Nanobody substitutions against a Brachyspira DUF2314 domain

An arginine on a strand of the target, a DUF2314 domain-containing protein from Brachyspira, lay within reach of both CDR1 and CDR3 of the starting nanobody. Around it were a loop carrying valine and proline, a strand lysine and a patch of aromatic side chains. All structures and binding outcomes here were computer predictions, not measurements.

Target sequence, possibly one domain of the protein: MIKFYLENAFELNKEYPDTFKIPPQKEIDSLKLDDYVKLIFTEENAVPERMWVKITNINGDNFTGILDNDPYCLKSVKCGDKIVFKTENIIDTYLNS

Starting binder, a 123-residue VHH: QVQLQESGGGLVQAGGSLRLSCTTSGLTSDVYALSWFRQAPGEEREFVGAILWFDGRTDYADSVKGRFTISRDNAKNTFYLQMNSLKTEDTAVYYCAALDSGGRRRAPNLFYWGQGTQVTVSS

This is the structural model for those sequences.
């Protein structure tokens, strides 16, 4: 069964601080329902895809959202799927104004 | 604007080698990877390999690991697919792509594509 996982953005930033940036904690703390976050979705035999998720639930460091892109290469996830993720997975934000 | 142009395709005998080039221009700061894909007639476009911007990591599909190598030359804005030990099942149109994470709100085009170059491996 093909499965995806979400990359840990905090670990990538720690290992590659000059080339892999993450949002400031202030931006992460400002996230609300209907805001968007970008996550890295990774499968074997596929290029990792950076895709947007619309937030539908926030509970501390735990989030649920809906995938807002169709992956090009990934097979285990599609637009409209429920995505469970944590603060540590977030690589970018788009605050709905 | 982002443009990609492949070259180096052609006819080669099984067991042979071929190097494809992809010349890039106009890459935005949102591009995070360069990748090769291929498509045989009647089949879906298939991931071949990628090189990631932030660490230079290369990833390959299982079907090509050990035979294909991606590299890039930033001074020439070019990246390459070195294909060794070619098999008839490697016959396909090969596409280079720049992977951009700027497509929000159902933006289906995360990828900028070249026009493709034909690789034909004869037995």
């Amino acid at each position: 069964m093909i499965k995806f996982y979400l990359e840990n953005a905090f670990e990538l930033n720690k290992e590659y601080p000059d080339t892999f940036k993450i949002p400031p904690q202030k931006e992460i703390d400002s996230l609300k329902l209907d805001d968007y976050v970008k996550l890295i979705f990774t499968e074997e035999n596929a290029v990792p895809e950076r895709m947007w998720v619309k937030i539908t639930n926030i509970n501390g460091d735990n989030f649920t959202g809906i995938l807002d892109n169709d992956p090009y290469c990934l097979k285990s996830v599609k637009c409209g799927d429920k995505i469970v993720f944590k603060t540590e997975n977030i690589i970018d934000t788009y605050l709905n104004s | 604007q982002v443009q990609l142009q492949e070259s180096g395709g052609g006819l080669v005998q099984a067991g042979g080698s071929l190097r494809l080039s992809c010349t890039t221009s106009g890459l935005t700061s949102d591009v995070y990877a360069l990748s090769w894909f291929r498509q045989a007639p009647g089949e879906e476009r298939e991931f071949v390999g990628a090189i990631l911007w932030f660490d230079g990591r290369t990833d390959y599909a299982d079907s090509v690991k050990g035979r294909f190598t991606i590299s890039r030359d930033n001074a020439k804005n070019t990246f390459y697919l070195q294909m060794n030990s070619l098999k008839t099942e490697d016959t396909a149109v090969y596409y280079c792509a720049a992977l951009d994470s700027g497509g929000r709100r159902r933006a289906p085009n995360l990828f900028y594509w070249g026009q493709g170059t034909q690789v034909t491996v004869s037995s």

Numbering ran sequentially along each chain, with no antibody scheme. Each mutant was made from, and compared with, the best design up to that point, called the reference.

Mutant 1. When binder Tyr32 was changed to Phe, predicted binding went down. In CDR1, the tyrosine had rested against target Arg50 and hydrogen-bonded to the backbone of Pro48 and Arg50. The mutant could not be placed reliably on the target. Phenylalanine kept the ring but lacked the hydroxyl, which suggested that those backbone bonds mattered. Tyr32 was retained.

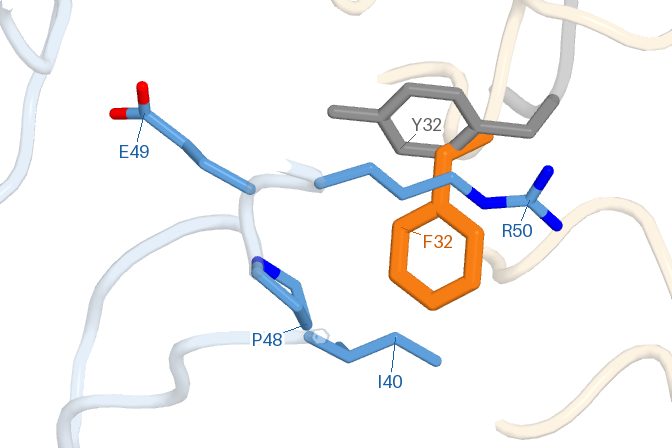
Tyr32 to Phe near target Pro48, Glu49 and Arg50, with the old side chain in gray, the new one in orange and target residues in blue. Each close-up shows one of several predicted models, with close polar atoms joined by dashes; some don't hold up in repeat predictions, and the text doesn't count them.

Mutant 2. In silico, Tyr32 to Trp lowered affinity for the target. The binding mode again became uncertain. Tryptophan could donate a hydrogen bond, but from a bulkier ring and at a different angle, so it probably could not meet the target backbone as tyrosine had. The substitution was dropped.

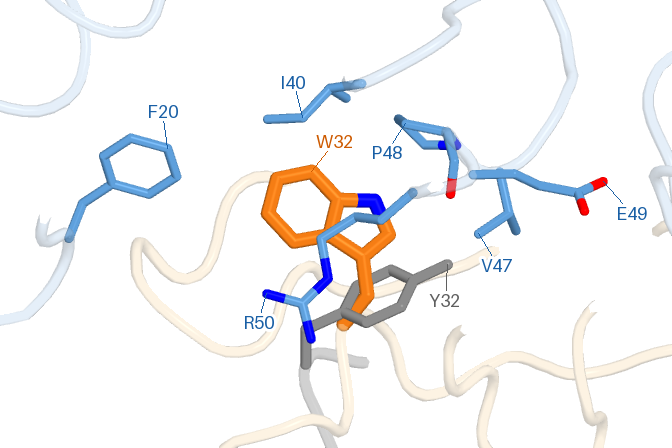
Tyr32 to Trp, shown with target Phe20, Ile40, Pro48 and Arg50.

Mutant 3. With Ser101 to Arg in CDR3, the binder likely ranked below the reference. The serine had hydrogen-bonded to target Lys38 through both backbone and side chain, and had lain against Lys38 and Arg50. No dependable complex emerged for the mutant. A long, positive side chain between those positive residues plausibly brought crowding and repulsion. Ser101 stayed.

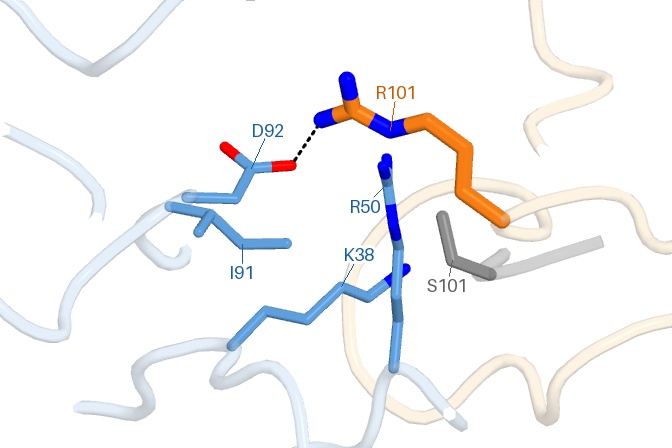
Ser101 to Arg beside target Lys38, Arg50, Ile91 and Asp92.

Mutant 4. When Tyr32 to Lys was applied to the binder, predicted binding fell sharply. The mutant's position on the target was unresolved. Lysine gave up both ring and hydroxyl and presumably brought a positive charge close to target Arg50, which could explain a larger loss than with either aromatic replacement. The reference was unchanged.

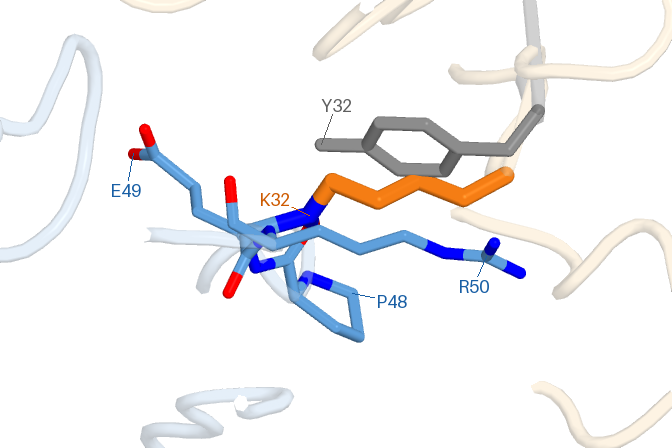
Tyr32 to Lys next to target Pro48, Glu49 and Arg50.

Mutant 5. In silico, Tyr32 to Arg, together with Ala50 to Ile and Phe54 to Tyr in CDR2, greatly lowered affinity. Binder Ala50 had touched target Val47. Phe54 had nestled among target Leu12, Tyr16, Thr19 and Phe20, its backbone bonded to Thr19. No trustworthy arrangement replaced these contacts. Given the lysine result, Arg32 was the likeliest cause, but the effects could not be separated. None of the substitutions was kept.

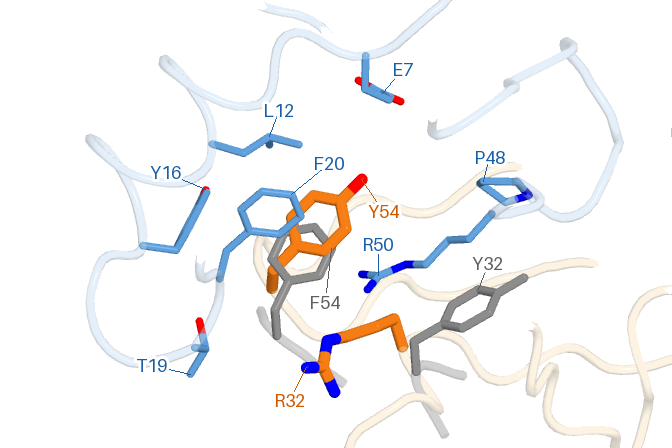
Phe54 to Tyr and Tyr32 to Arg, with target Leu12, Tyr16, Thr19, Phe20, Pro48 and Arg50.

Mutant 6. With Phe111 to Leu in CDR3, the binder was predicted to rank alongside the reference. The phenyl ring had lain against target Val47, Glu49 and Tyr72, whereas leucine made no lasting contact. That ring therefore seemed to contribute less than its contacts implied. Without a gain, Phe111 remained.

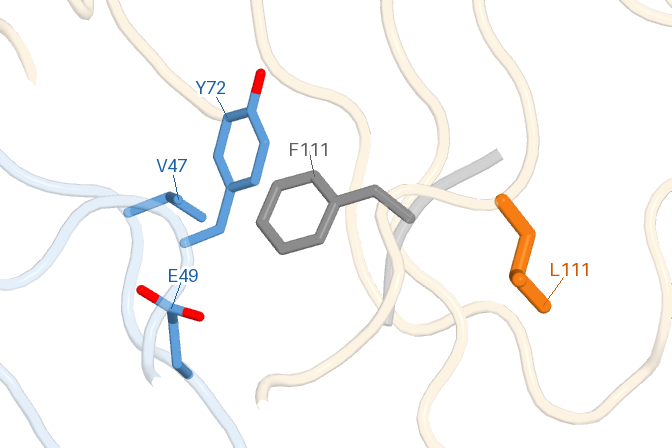
Phe111 to Leu near target Val47, Glu49 and Tyr72.

Mutant 7. When Ser101 was changed to Thr, predicted binding stayed flat. Threonine preserved the hydrogen bonds to target Lys38 and the contact with Arg50, though it no longer leaned on Lys38. Binder Arg106 also settled against target Tyr36 and Tyr94. Unlike arginine, a small, neutral hydroxyl residue appeared to fit here, but it was not adopted.

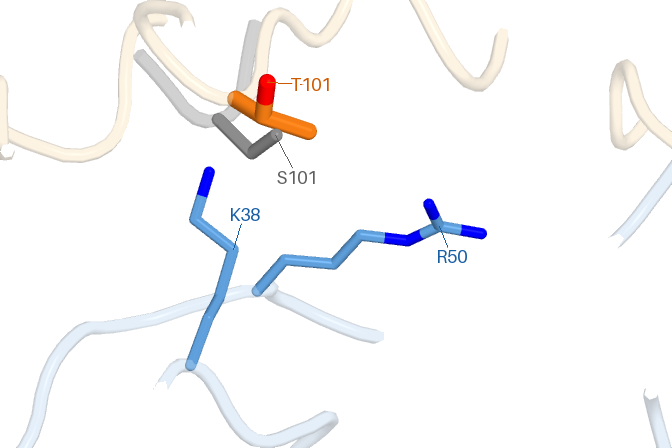
Ser101 to Thr beside target Lys38 and Arg50.

Mutant 8. In silico, Phe54 to His left affinity about the same. Histidine kept the backbone bond to target Thr19 and the contacts with Thr19 and Phe20. It lost Leu12 and Tyr16 but hydrogen-bonded to Arg50, so a polar gain may have offset the reduced hydrophobic contact. The starting design remained the reference.

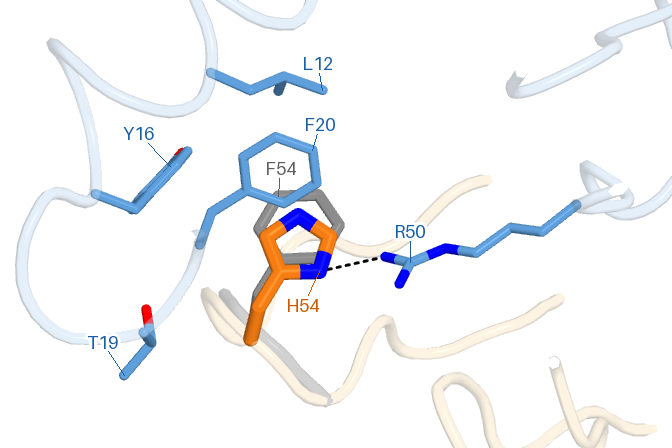
Phe54 to His among target Leu12, Tyr16, Thr19, Phe20 and Arg50.

Mutant 9. With Phe54 to Tyr and, in CDR3, Arg105 to Ile, the binder likely ranked above the reference. Tyr54 held the backbone bond to target Thr19 and sat against Leu12, Thr19 and Phe20, though not Tyr16. Arg105 had lain on target Tyr36 and Tyr94, while isoleucine only grazed Trp52 and Tyr94. These contacts did not explain the gain, and neither substitution was tested alone. Both were carried forward.

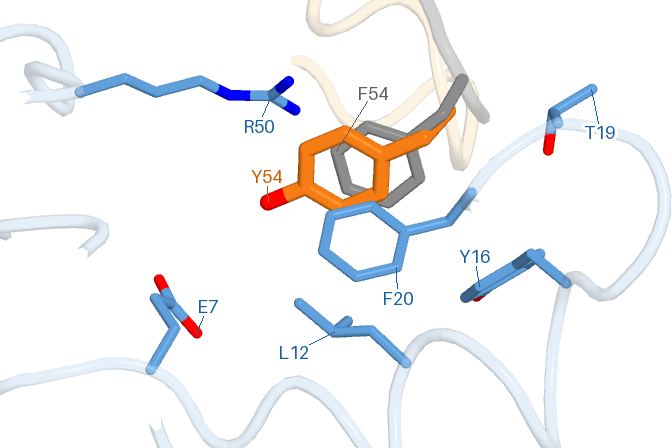
Phe54 to Tyr, shown with target Leu12, Tyr16, Thr19, Phe20 and Arg50.

Mutant 10. When Asn109 to Thr was applied in CDR3, predicted binding went up. In the reference, the asparagine had hydrogen-bonded to target Glu49. Threonine instead bonded to the backbone of Arg50 through both its own backbone and its hydroxyl, and binder Pro108 came to rest on target Asn69. The shorter side chain may have drawn the loop closer to the target strand. This mutant became the reference.

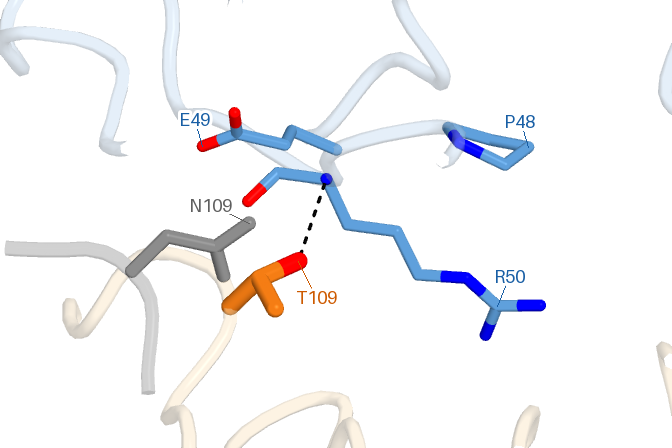
Asn109 to Thr near target Pro48, Glu49 and Arg50, with the old binder laid onto the new pose.

Mutant 11. In silico, Pro108 to Gly in CDR3 raised affinity. Proline had pressed against target Met51 and Asn69, whereas glycine only brushed these and Arg50. Binder Thr109 gained contact with target Glu49, while binder Arg106 lost a salt bridge to target Asp68. Glycine's backbone freedom possibly let the loop seat better despite those losses. Gly108 was kept.

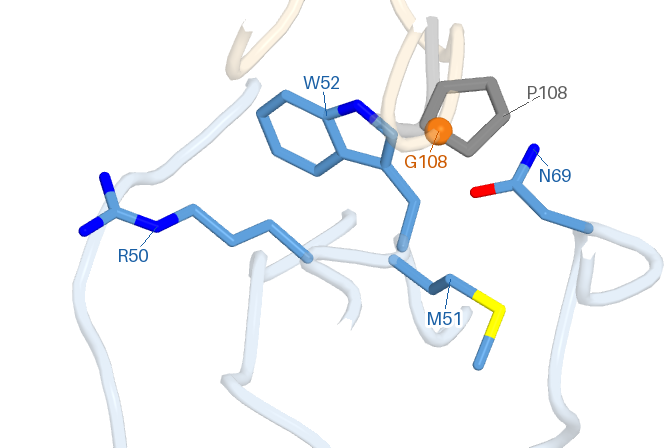
Pro108 to Gly beside target Arg50, Met51, Trp52 and Asn69.

Mutant 12. With Tyr32 to Val, Asp55 to Val and Gly108 to Gln, the binder likely ranked far below the reference. Tyr32 had still bonded to the backbone of target Pro48 and lain against Arg50. Asp55 in CDR2 had touched target Tyr16, and Gly108 had skimmed the surface. The mutant had no well-defined binding mode. Losing Tyr32 could have accounted for this, though the other substitutions may have contributed. All were discarded.

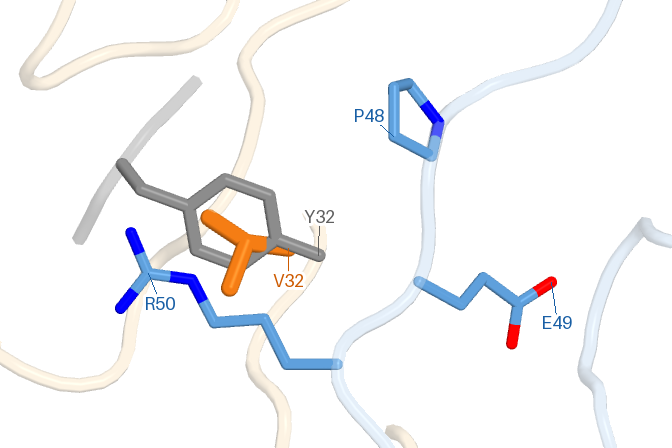
Tyr32 to Val next to target Pro48, Glu49 and Arg50.

Mutant 13. When Asp55 was changed to Ser, predicted binding rose. Serine touched target Tyr16 as aspartate had, and the backbone of binder Ile105 gained a hydrogen bond to target Trp52. Aspartate had shown no salt bridge, so a small, neutral residue may have been easier to hold against the aromatic ring. Ser55 entered the reference.

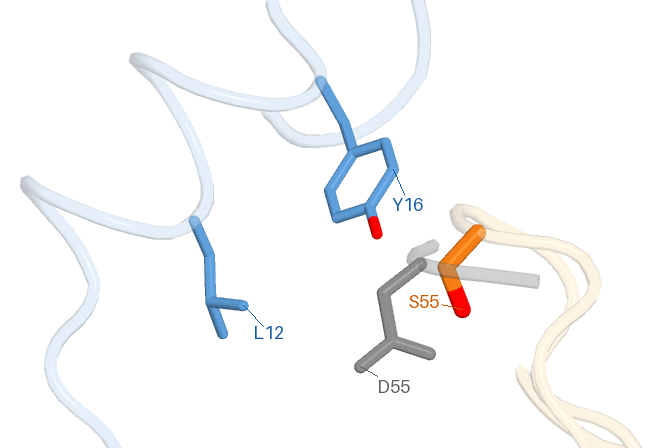
Asp55 to Ser near target Leu12 and Tyr16.

Mutant 14. In silico, Trp53 to Leu in CDR2, with Leu99 to Val and Leu110 to Ile in CDR3, raised affinity. Binder positions 53 and 110 had no persistent target contact before or after, and Val99 met target Val47 as leucine had. Binder Ser101 gained contact with target Arg50 but lost its side-chain bond to Lys38. Binder Gly108 lost a backbone bond to target Asn69, and Phe111 left target Glu49. The contacts offered no clear reason for the gain, and the substitutions were carried forward as a set.

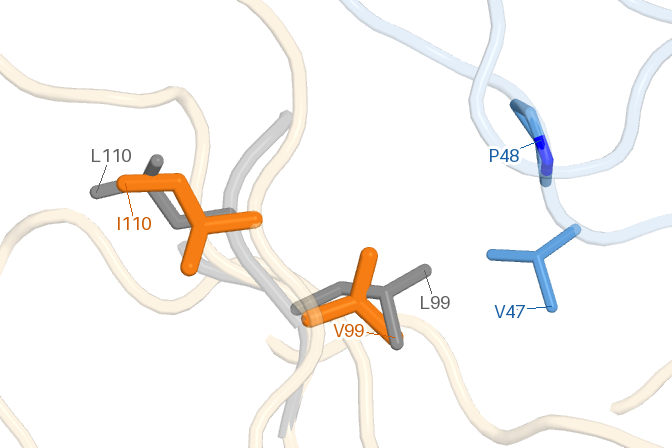
Leu99 to Val and Leu110 to Ile, with target Val47 and Pro48.

Mutant 15. With Gly108 to Ser, the binder was predicted to rank far below the reference. Glycine had made only glancing contact with target Arg50 and Asn69, yet the mutant could not be positioned with any certainty. Since proline had been tolerated in earlier designs, size alone was an unlikely explanation. The remodelled loop may have needed a backbone shape that serine disfavored. Gly108 stayed.

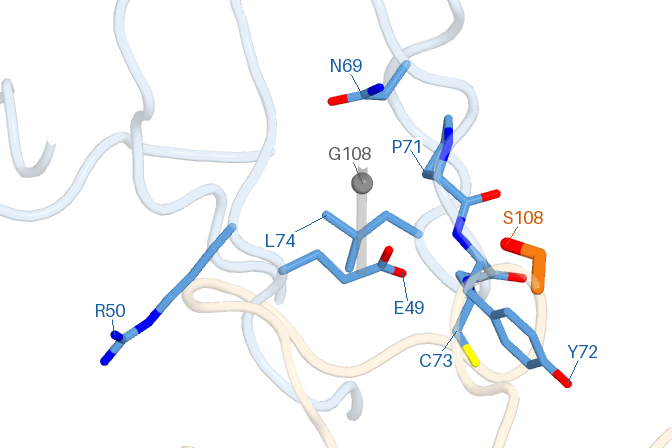
Gly108 to Ser near target Arg50, Asn69, Tyr72 and Cys73, with the mutant laid onto the earlier design's pose.

Mutant 16. When Val99 to Ile, Ser101 to Asn and Phe111 to Tyr were applied together, predicted binding held level. Ile99 still met target Val47. Asn101 kept the backbone bond to target Lys38 and the contact with Arg50, and Tyr111 lay against target Tyr72 and Cys73 as phenylalanine had. These conservative substitutions apparently did the same jobs, and they were not adopted.

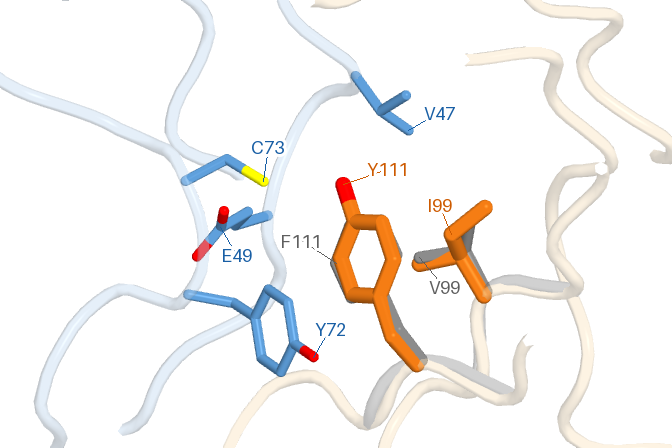
Phe111 to Tyr and Val99 to Ile, with target Val47, Glu49, Tyr72 and Cys73.

The best design overall was mutant 14, with a confidently modelled interface and predicted binding far above that of the start. It carried Leu53, Tyr54, Ser55, Val99, Ile105, Gly108, Thr109 and Ile110.

Final binder: QVQLQESGGGLVQAGGSLRLSCTTSGLTSDVYALSWFRQAPGEEREFVGAILLYSGRTDYADSVKGRFTISRDNAKNTFYLQMNSLKTEDTAVYYCAAVDSGGRIRAGTIFYWGQGTQVTVSS

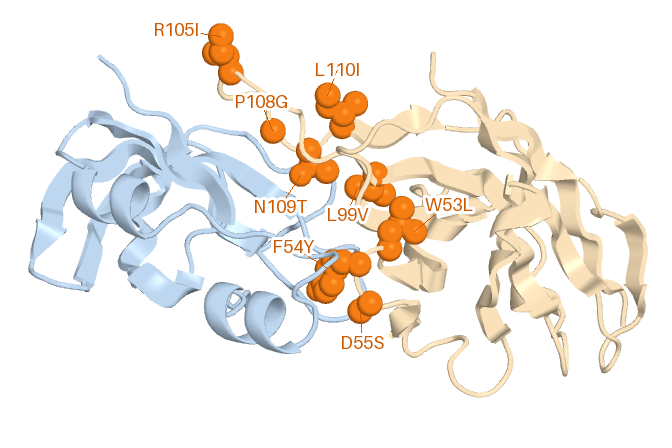
The whole final complex, with the target in pale blue, the binder in pale orange and side chains that differ from the start as orange spheres.

The predictions favored a binder that hydrogen-bonded to the target backbone around Pro48 and Arg50, using tyrosine at position 32 and threonine at 109, with glycine at 108. They favored an aromatic ring at 54 against target Leu12, Tyr16, Thr19 and Phe20, with a small, neutral serine at 55. Position 101 suited a compact, uncharged polar residue whose backbone could bond to target Lys38. An aliphatic residue at 99 and framework Phe37 and Phe47 covered target Val47, while binder Trp113 met target Tyr72 and binder Asp62 bonded to target Asn45, though these framework residues were never varied. Position 111 was forgiving. The predictions argued against replacing Tyr32, putting serine in place of Gly108, or placing positive side chains at 32 or 101, beside target Arg50 and Lys38.